The binder covers a largely helical surface of an excisionase from Photobacterium, where aromatic and small nonpolar side chains lie among charged and polar ones. It is a nanobody (VHH) and reaches this surface with its three loops, CDR1 to CDR3, and part of its framework. Structures and outcomes here are computed rather than measured, so every verdict on binding is a prediction from a modeled interface.

Target sequence: MMNIYQVEPNKWVSNVLIEAITGLTERRIKEYRMYAWQEGIHFKHASPKGTNGTTAKLMYNRIEIDRFFDNNKRVS

Starting binder: EVQLVESGGGVVQPGGSLRLSCAASGFTISRYYMYWYRQAAGIERELIASIYIDGVTRYVDSVKGRFTISRDNSENTMYLQMNSLRAEDTGLYYCAALLILPDRGLDIYWGQGTLVTVSS

Structure prediction before any mutation:
Amino acid sequence: MMNIYQVEPNKWVSNVLIEAITGLTERRIKEYRMYAWQEGIHFKHASPKGTNGTTAKLMYNRIEIDRFFDNNKRVS
Amino acid sequence: EVQLVESGGGVVQPGGSLRLSCAASGFTISRYYMYWYRQAAGIERELIASIYIDGVTRYVDSVKGRFTISRDNSENTMYLQMNSLRAEDTGLYYCAALLILPDRGLDIYWGQGTLVTVSS
């Protein structure tokens, strides 16, 4: 019997999971994408933005987003 | 009141280097997420480099290995060393300081920008 007490989630996850683990609304996540997070680090498009840029799905780096918020906790 | 003043922009040939400065007053930069953005004509501002409160740095792929963000806490100044400059690096460069509010909103202080032109 395998003892699974720590399962690493996928590094790149959808907005649904990020909303669930951060508690942020979709609107708030957009603000973080626009002003606080960096493409290629905290989020990426599922396809290159060279087609027309209107329908690319976004994926989020759960590990980097956790680090981002952990950094803020250290200061306060 | 919070103020950010960028300097060090100019005209440079491809392959050249520039060092940008962002002098801050009214707050202590080591207590904020600090950012460099750039904006080319006709496109939205792009966040290109950040230095986190604990000093960890992050870069977008297009500048990684060529640009270095740093700060001097005793001078309350952030820097961007830009090496191996390319025409695509041309734009207005802004520094920004970011605070996460209790409601998880973002409060952002912007500088006025310094122009970097890479052309032969």

Residues are numbered sequentially along each chain, not by an antibody scheme. Each design is made from the running best and compared with it.

Q: What does Asp54Asn, in the binder's CDR2, do?

A: It is predicted to weaken binding greatly. Asp54 hydrogen-bonds to target Asn71 and forms a salt bridge with target Arg74. Asparagine keeps the shape but removes the charge. Losing the salt bridge may matter in this setting, though the variant has no reliable pose in which to check. The starting design remains the running best.

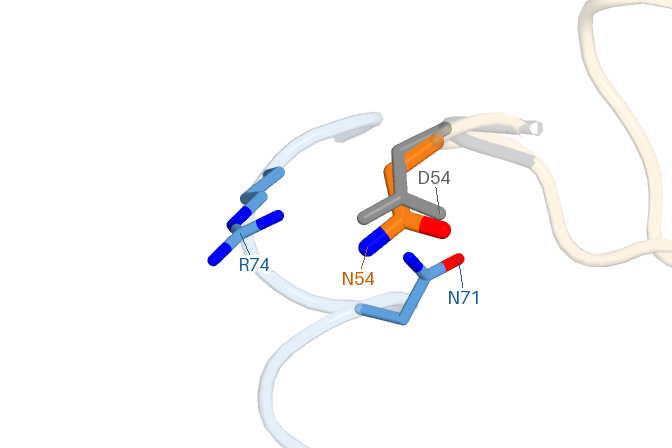
Asp54Asn is laid onto the earlier pose, with the old side chain gray, the new one orange, and target Asn71 and Arg74 blue. Here and below, any dashes link polar atoms that lie close in one sampled model; the text goes by what most predictions agree on, which may be fewer bonds.

Q: How does Tyr33Asn, in the binder's CDR1, fare?

A: The predicted loss is large. Tyr33 lies against target Phe68, Asn71 and Asn72 and hydrogen-bonds to the backbone of Phe68 and Asn72. The variant cannot be placed with confidence, but asparagine is probably too short and polar to cover this helix as the ring does.

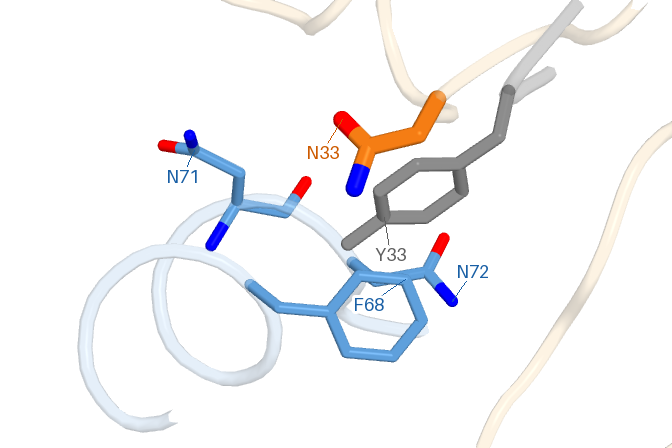
Tyr33Asn is shown with target Phe68, Asn71 and Asn72.

Q: What happens when Asp54Asn is paired with Leu99Trp in the binder's CDR3?

A: The pair is predicted to strengthen binding, and both substitutions enter the running best. Asn54 rests against target Asn71, hydrogen-bonds to the backbone of target Asp70, and pairs backbone to backbone with target Arg74. Binder Tyr33 loses its contacts with target Asn71 and Asn72.

Because Asp54Asn alone is disfavored, Leu99Trp makes the difference on this background. Yet neither leucine nor tryptophan at position 99 touches the target steadily here, so the effect may be indirect, perhaps through the shape of CDR3.

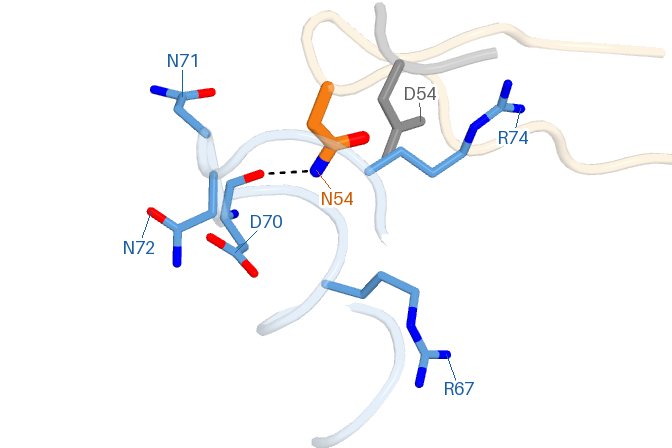
Asp54Asn is shown with target Arg67, Asp70, Asn71, Asn72 and Arg74.

Q: What is the effect of Tyr33Asn together with Tyr52Glu in the binder's CDR2?

A: The calculation strongly disfavors it. Both tyrosines touch target Phe68, and Tyr52 also lies against target Arg67 and hydrogen-bonds to target His42. No dependable pose emerges. Small polar or charged groups are plausibly poor partners for a phenylalanine, but the two substitutions cannot be separated here.

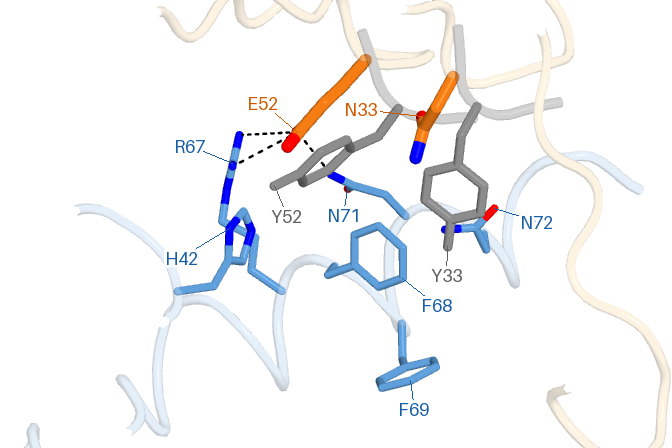
Tyr52Glu and Tyr33Asn appear with target residues including His42, Arg67 and Phe68.

Q: What does Tyr33Asn do alone, now that the binder carries Asn54 and Trp99?

A: The predicted effect is strongly negative, and the pose is uncertain. In the running best, Tyr33 touches target Phe68 and hydrogen-bonds to its backbone. Even this reduced role appears important, and its loss could account for the previous result without Tyr52Glu.

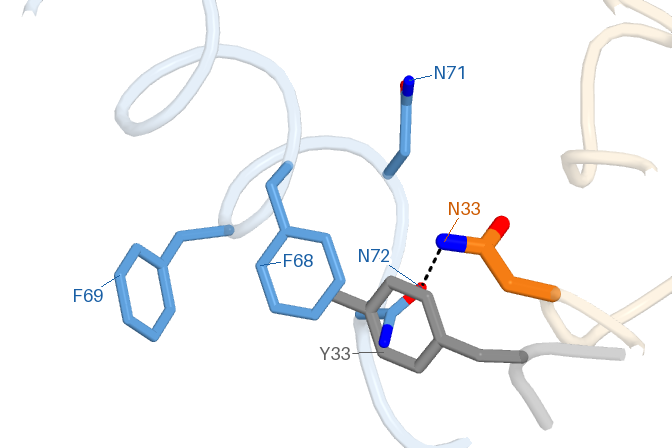
Tyr33Asn is drawn with target Phe68, Phe69, Asn71 and Asn72.

Q: How do Tyr52Val and Val56Ala, both in the binder's CDR2, compare?

A: The design is far inferior by the score. Tyr52 reaches target His42, Arg67 and Phe68, while Val56 leans on the same arginine. Both side chains shrink, and the tyrosine hydroxyl disappears. Thinner packing is a likely cause, although there is no trustworthy pose and neither change is isolated.

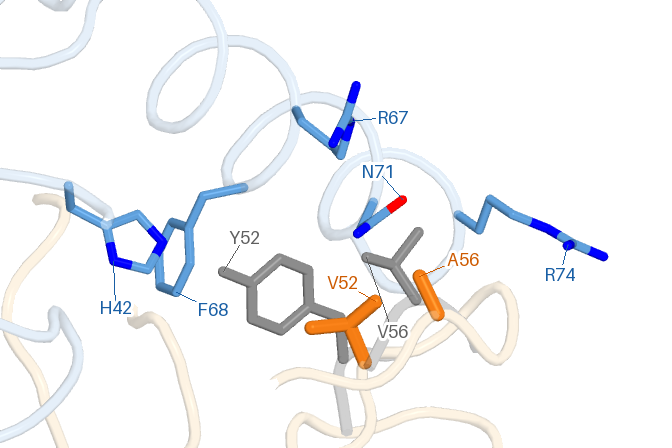
Tyr52Val and Val56Ala are shown with target residues including His42, Arg67 and Phe68.

Q: What does Val56Thr do in the binder's CDR2?

A: It gives a predicted gain and joins the running best. Threonine sits against target Arg67 just as valine does. It keeps the branched shape and swaps a methyl for a hydroxyl, which may suit a charged neighbor, but no new contact explains the gain.

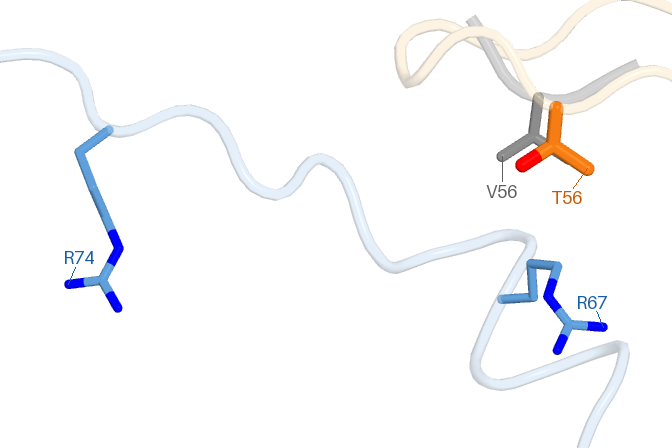
Val56Thr is shown with target Arg67 and Arg74.

Q: What follows from Leu98Phe and Ile100Arg in the binder's CDR3?

A: Binding is predicted to weaken sharply. Leu98 contacts target Ala36 and Ile100 contacts target Phe69, both nonpolar pairings. The variant has no settled placement. A rigid ring could crowd the first site, a charge could be costly at the second, or both.

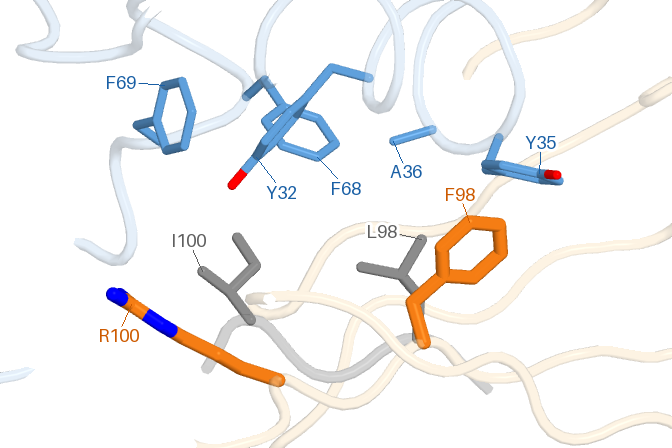
Ile100Arg and Leu98Phe are laid onto the earlier pose with target Tyr32, Tyr35, Ala36, Phe68 and Phe69.

Q: How does Gly105Ala, in the binder's CDR3, fare?

A: The predicted effect is about neutral, so glycine stays. Either residue only grazes target Arg28 and Glu31. There seems to be room for a methyl group, but little for it to do.

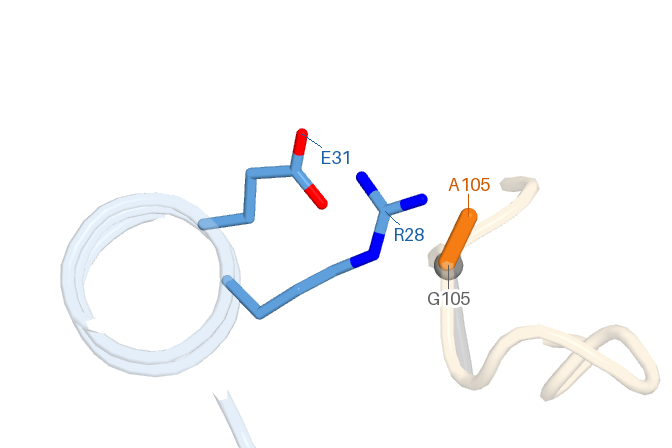
Gly105Ala appears with target Arg28 and Glu31.

Q: What happens with Tyr33Asn plus Arg58Asn in the binder's CDR2?

A: The result is a large predicted loss. Asn33 hydrogen-bonds to target Asn72 but gives up the tyrosine's hold on target Phe68. Asn58 still touches target Ile41, without the arginine's salt bridge to target Glu64 or its close approach to the like charge of target Arg67.

Elsewhere, binder Ile53 and Ile100 gain contact with target Asn72, and binder Tyr52 leaves target Arg67. Binder Asn54 trades hydrogen bonds to the target backbone at Arg67 and Asp70 for a bond to Asn71. The new contacts apparently fail to compensate. Since Tyr33Asn alone is so costly, the share due to Arg58Asn is unknown.

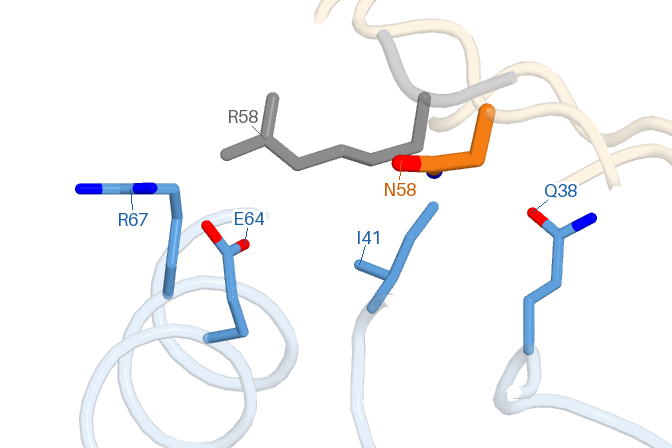
Arg58Asn is shown with target Gln38, Ile41, Glu64 and Arg67.

Q: What does Tyr33Asn do alone in the binder carrying Thr56?

A: It is again heavily disfavored by the calculation, with no reliable pose. Keeping binder Arg58 does not rescue it, which points once more to the tyrosine's packing and backbone hydrogen bond at target Phe68.

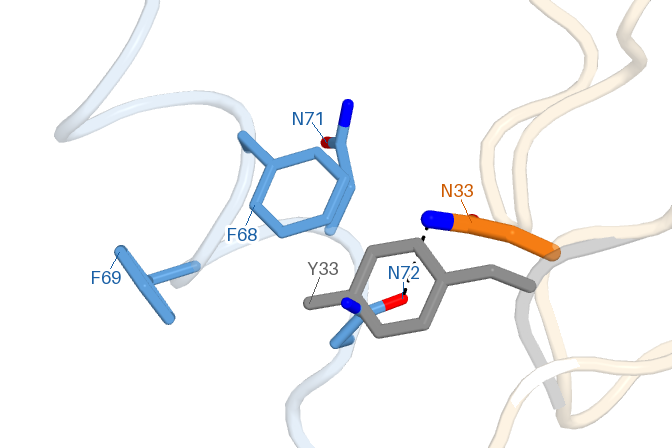
Tyr33Asn appears with target Phe68, Phe69, Asn71 and Asn72.

Q: What is the effect of Arg104Ile and Leu106Ile in the binder's CDR3?

A: Predicted binding is about the same, and neither is kept. Ile104 loses the arginine's hydrogen bond to the backbone of target Thr22 but touches target Gly23 as well as Leu24. Its own backbone still bonds to target Tyr32. Ile106 retains target Glu31 and Tyr32 and adds target Tyr35, while binder Asn54 stops packing against target Asn71. These gains and losses may roughly cancel.

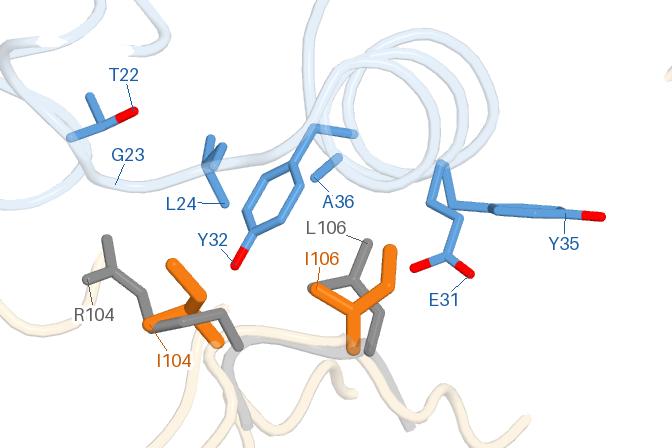
Arg104Ile and Leu106Ile are drawn with target residues including Thr22, Gly23, Leu24, Glu31, Tyr32 and Tyr35.

Q: How does the binder fare with Asn54Tyr in CDR2 and Gly105Asp in CDR3?

A: It is much inferior by the score. Asn54 hydrogen-bonds to the target backbone at Arg67 and Asp70 and rests against Asp70 and Asn71. A bulky tyrosine could disturb this, while Asp105 would bring a negative charge near target Glu31, albeit also near Arg28. Without a credible pose, the cause stays open.

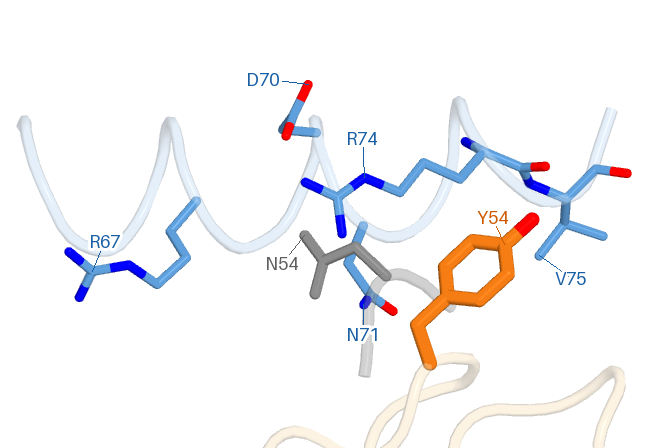
Asn54Tyr is shown with target Arg67, Asp70, Asn71, Arg74 and Val75.

Q: What do Tyr35Leu in the binder's CDR1 and Leu106Gly in its CDR3 do?

A: Together they are predicted to weaken binding severely. Binder Tyr35 touches target Ala36 and hydrogen-bonds to its backbone, a bond that leucine's side chain cannot make. Glycine removes the side chain lying on target Glu31 and Tyr32 and may loosen the loop. Either could contribute, and the variant's placement is unresolved.

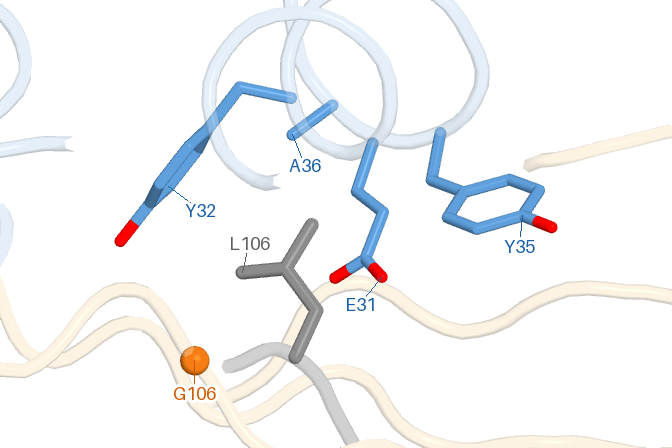
Leu106Gly appears with target Glu31, Tyr32, Tyr35 and Ala36.

Q: What do Tyr35Arg in the binder's CDR1 and Leu98Ile in its CDR3 do?

A: The calculation favors the pair, and both enter the running best. Arg35 keeps contact with target Ala36 and hydrogen-bonds to the target backbone at Tyr35, Ala36 and Trp37. Arginine's long reach and multiple donors suit a run of backbone carbonyls. Ile98 only brushes target Tyr35, whereas leucine sits on target Ala36.

The pose also shifts. Binder Tyr33 moves its hydrogen bond from the backbone of target Phe68 to that of Ala36, and binder Arg31 meets target Arg74 despite their like charges. Binder Tyr52 and Asn54 lose their contacts with target Arg67. The Arg35 bonds are an appealing explanation, but the predicted gain belongs to the pair.

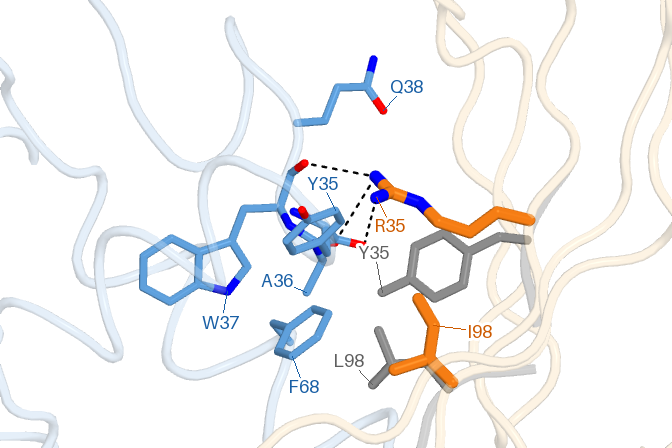
Tyr35Arg and Leu98Ile are shown with target Tyr35, Ala36, Trp37, Gln38 and Phe68.

Q: What follows from Arg58Met in the binder's CDR2 and Ile98Tyr in its CDR3?

A: The predicted effect is negative. Methionine preserves contact with target Ile41 but loses the salt bridge to target Glu64. Tyr98 gains packing against target Tyr35 and Ala36 and a hydrogen bond to the former's backbone. The lost charge pair may outweigh these additions, though the larger ring could carry its own cost.

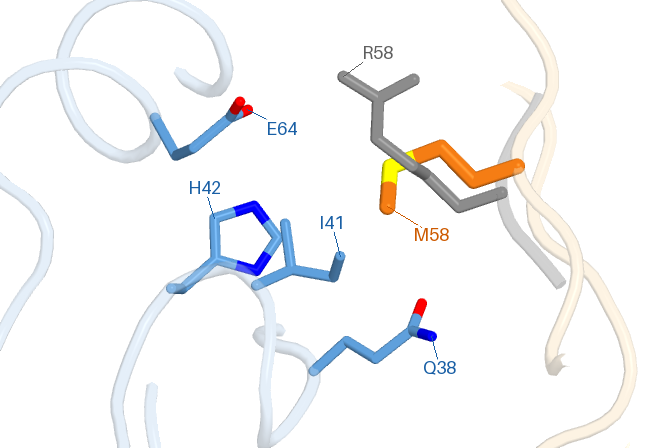
Arg58Met is drawn with target Gln38, Ile41, His42 and Glu64.

Q: How does Tyr33Pro, in the binder's CDR1, compare?

A: It brings a large predicted loss. Tyr33 now spans target Ala36, Phe68 and Asn72 and hydrogen-bonds to the alanine's backbone. No convincing pose results. Proline lacks both the aromatic ring and the hydroxyl, and it may also distort the binder's backbone.

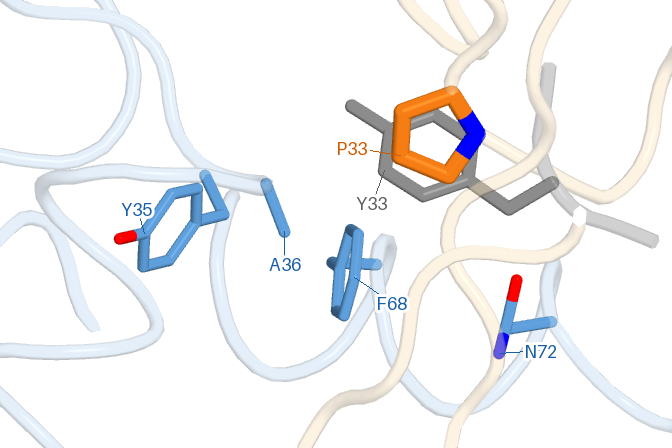
Tyr33Pro is shown with target Tyr35, Ala36, Phe68 and Asn72.

Q: What happens with Asn54Tyr and Tyr59Phe in the binder's CDR2?

A: The design is about level by the score, so neither is carried forward. Tyr54 keeps the packing and backbone pairing with target Asn71, and exchanges the side-chain bond there for one to the backbone of target Lys73. Binder Ile53 gains a backbone pairing with target Asn71. Position 59 bonds to target Gln38 through its backbone, which phenylalanine preserves. Tyrosine can therefore fit at position 54, and its earlier result may reflect Gly105Asp or the earlier pose.

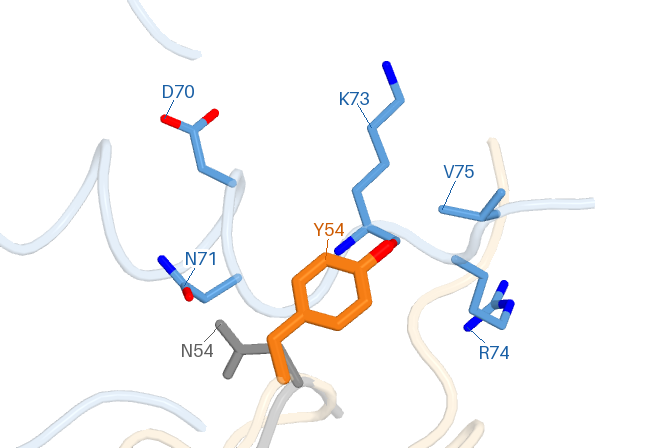
Asn54Tyr appears with target Asp70, Asn71, Lys73, Arg74 and Val75.

The best design overall carries Tyr35Arg, Asp54Asn, Val56Thr, Leu98Ile and Leu99Trp. It is predicted to bind far more strongly than the start, and its interface is modeled with confidence.

Final binder: EVQLVESGGGVVQPGGSLRLSCAASGFTISRYYMRWYRQAAGIERELIASIYINGTTRYVDSVKGRFTISRDNSENTMYLQMNSLRAEDTGLYYCAAIWILPDRGLDIYWGQGTLVTVSS

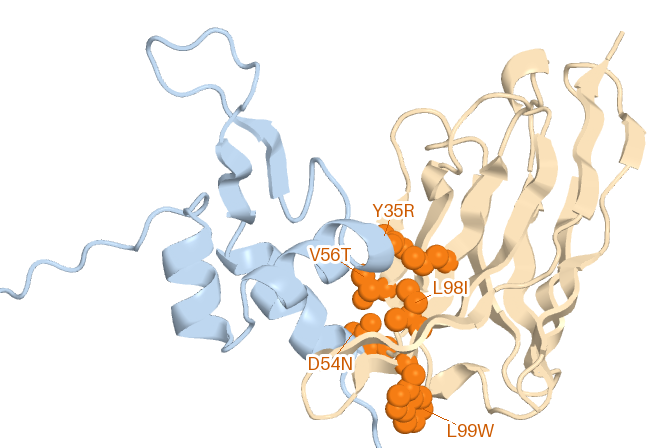
The final complex shows the target in pale blue, the binder in pale orange, and side chains that differ from the start as orange spheres.

Against this target, the predictions favor aromatic cover for target Phe68 and hydrogen bonds to the backbone around target Ala36. Binder Tyr33 supplies both and is the best-supported requirement. Binder Tyr52 adds a ring and a bond to target His42, and Arg35, paired with Ile98, adds donors for the target backbone, although none of these is tested alone.

Around this center, they favor threonine at binder position 56, Asn54 together with Trp99, which ends up against target Arg74, and probably a positive charge at 58 facing target Glu64. The best binder also retains nonpolar Ile100, Leu106 and Ile108 against the target's aromatic rings, and the salt bridge from Asp103 to target Arg28. Binder positions 54, 59, 104, 105 and 106 tolerate some change. The predictions argue against asparagine or proline at 33, Asp54Asn without Trp99, and combinations that remove the ring at 52, strip the side chain from 106 or put a charge at 100.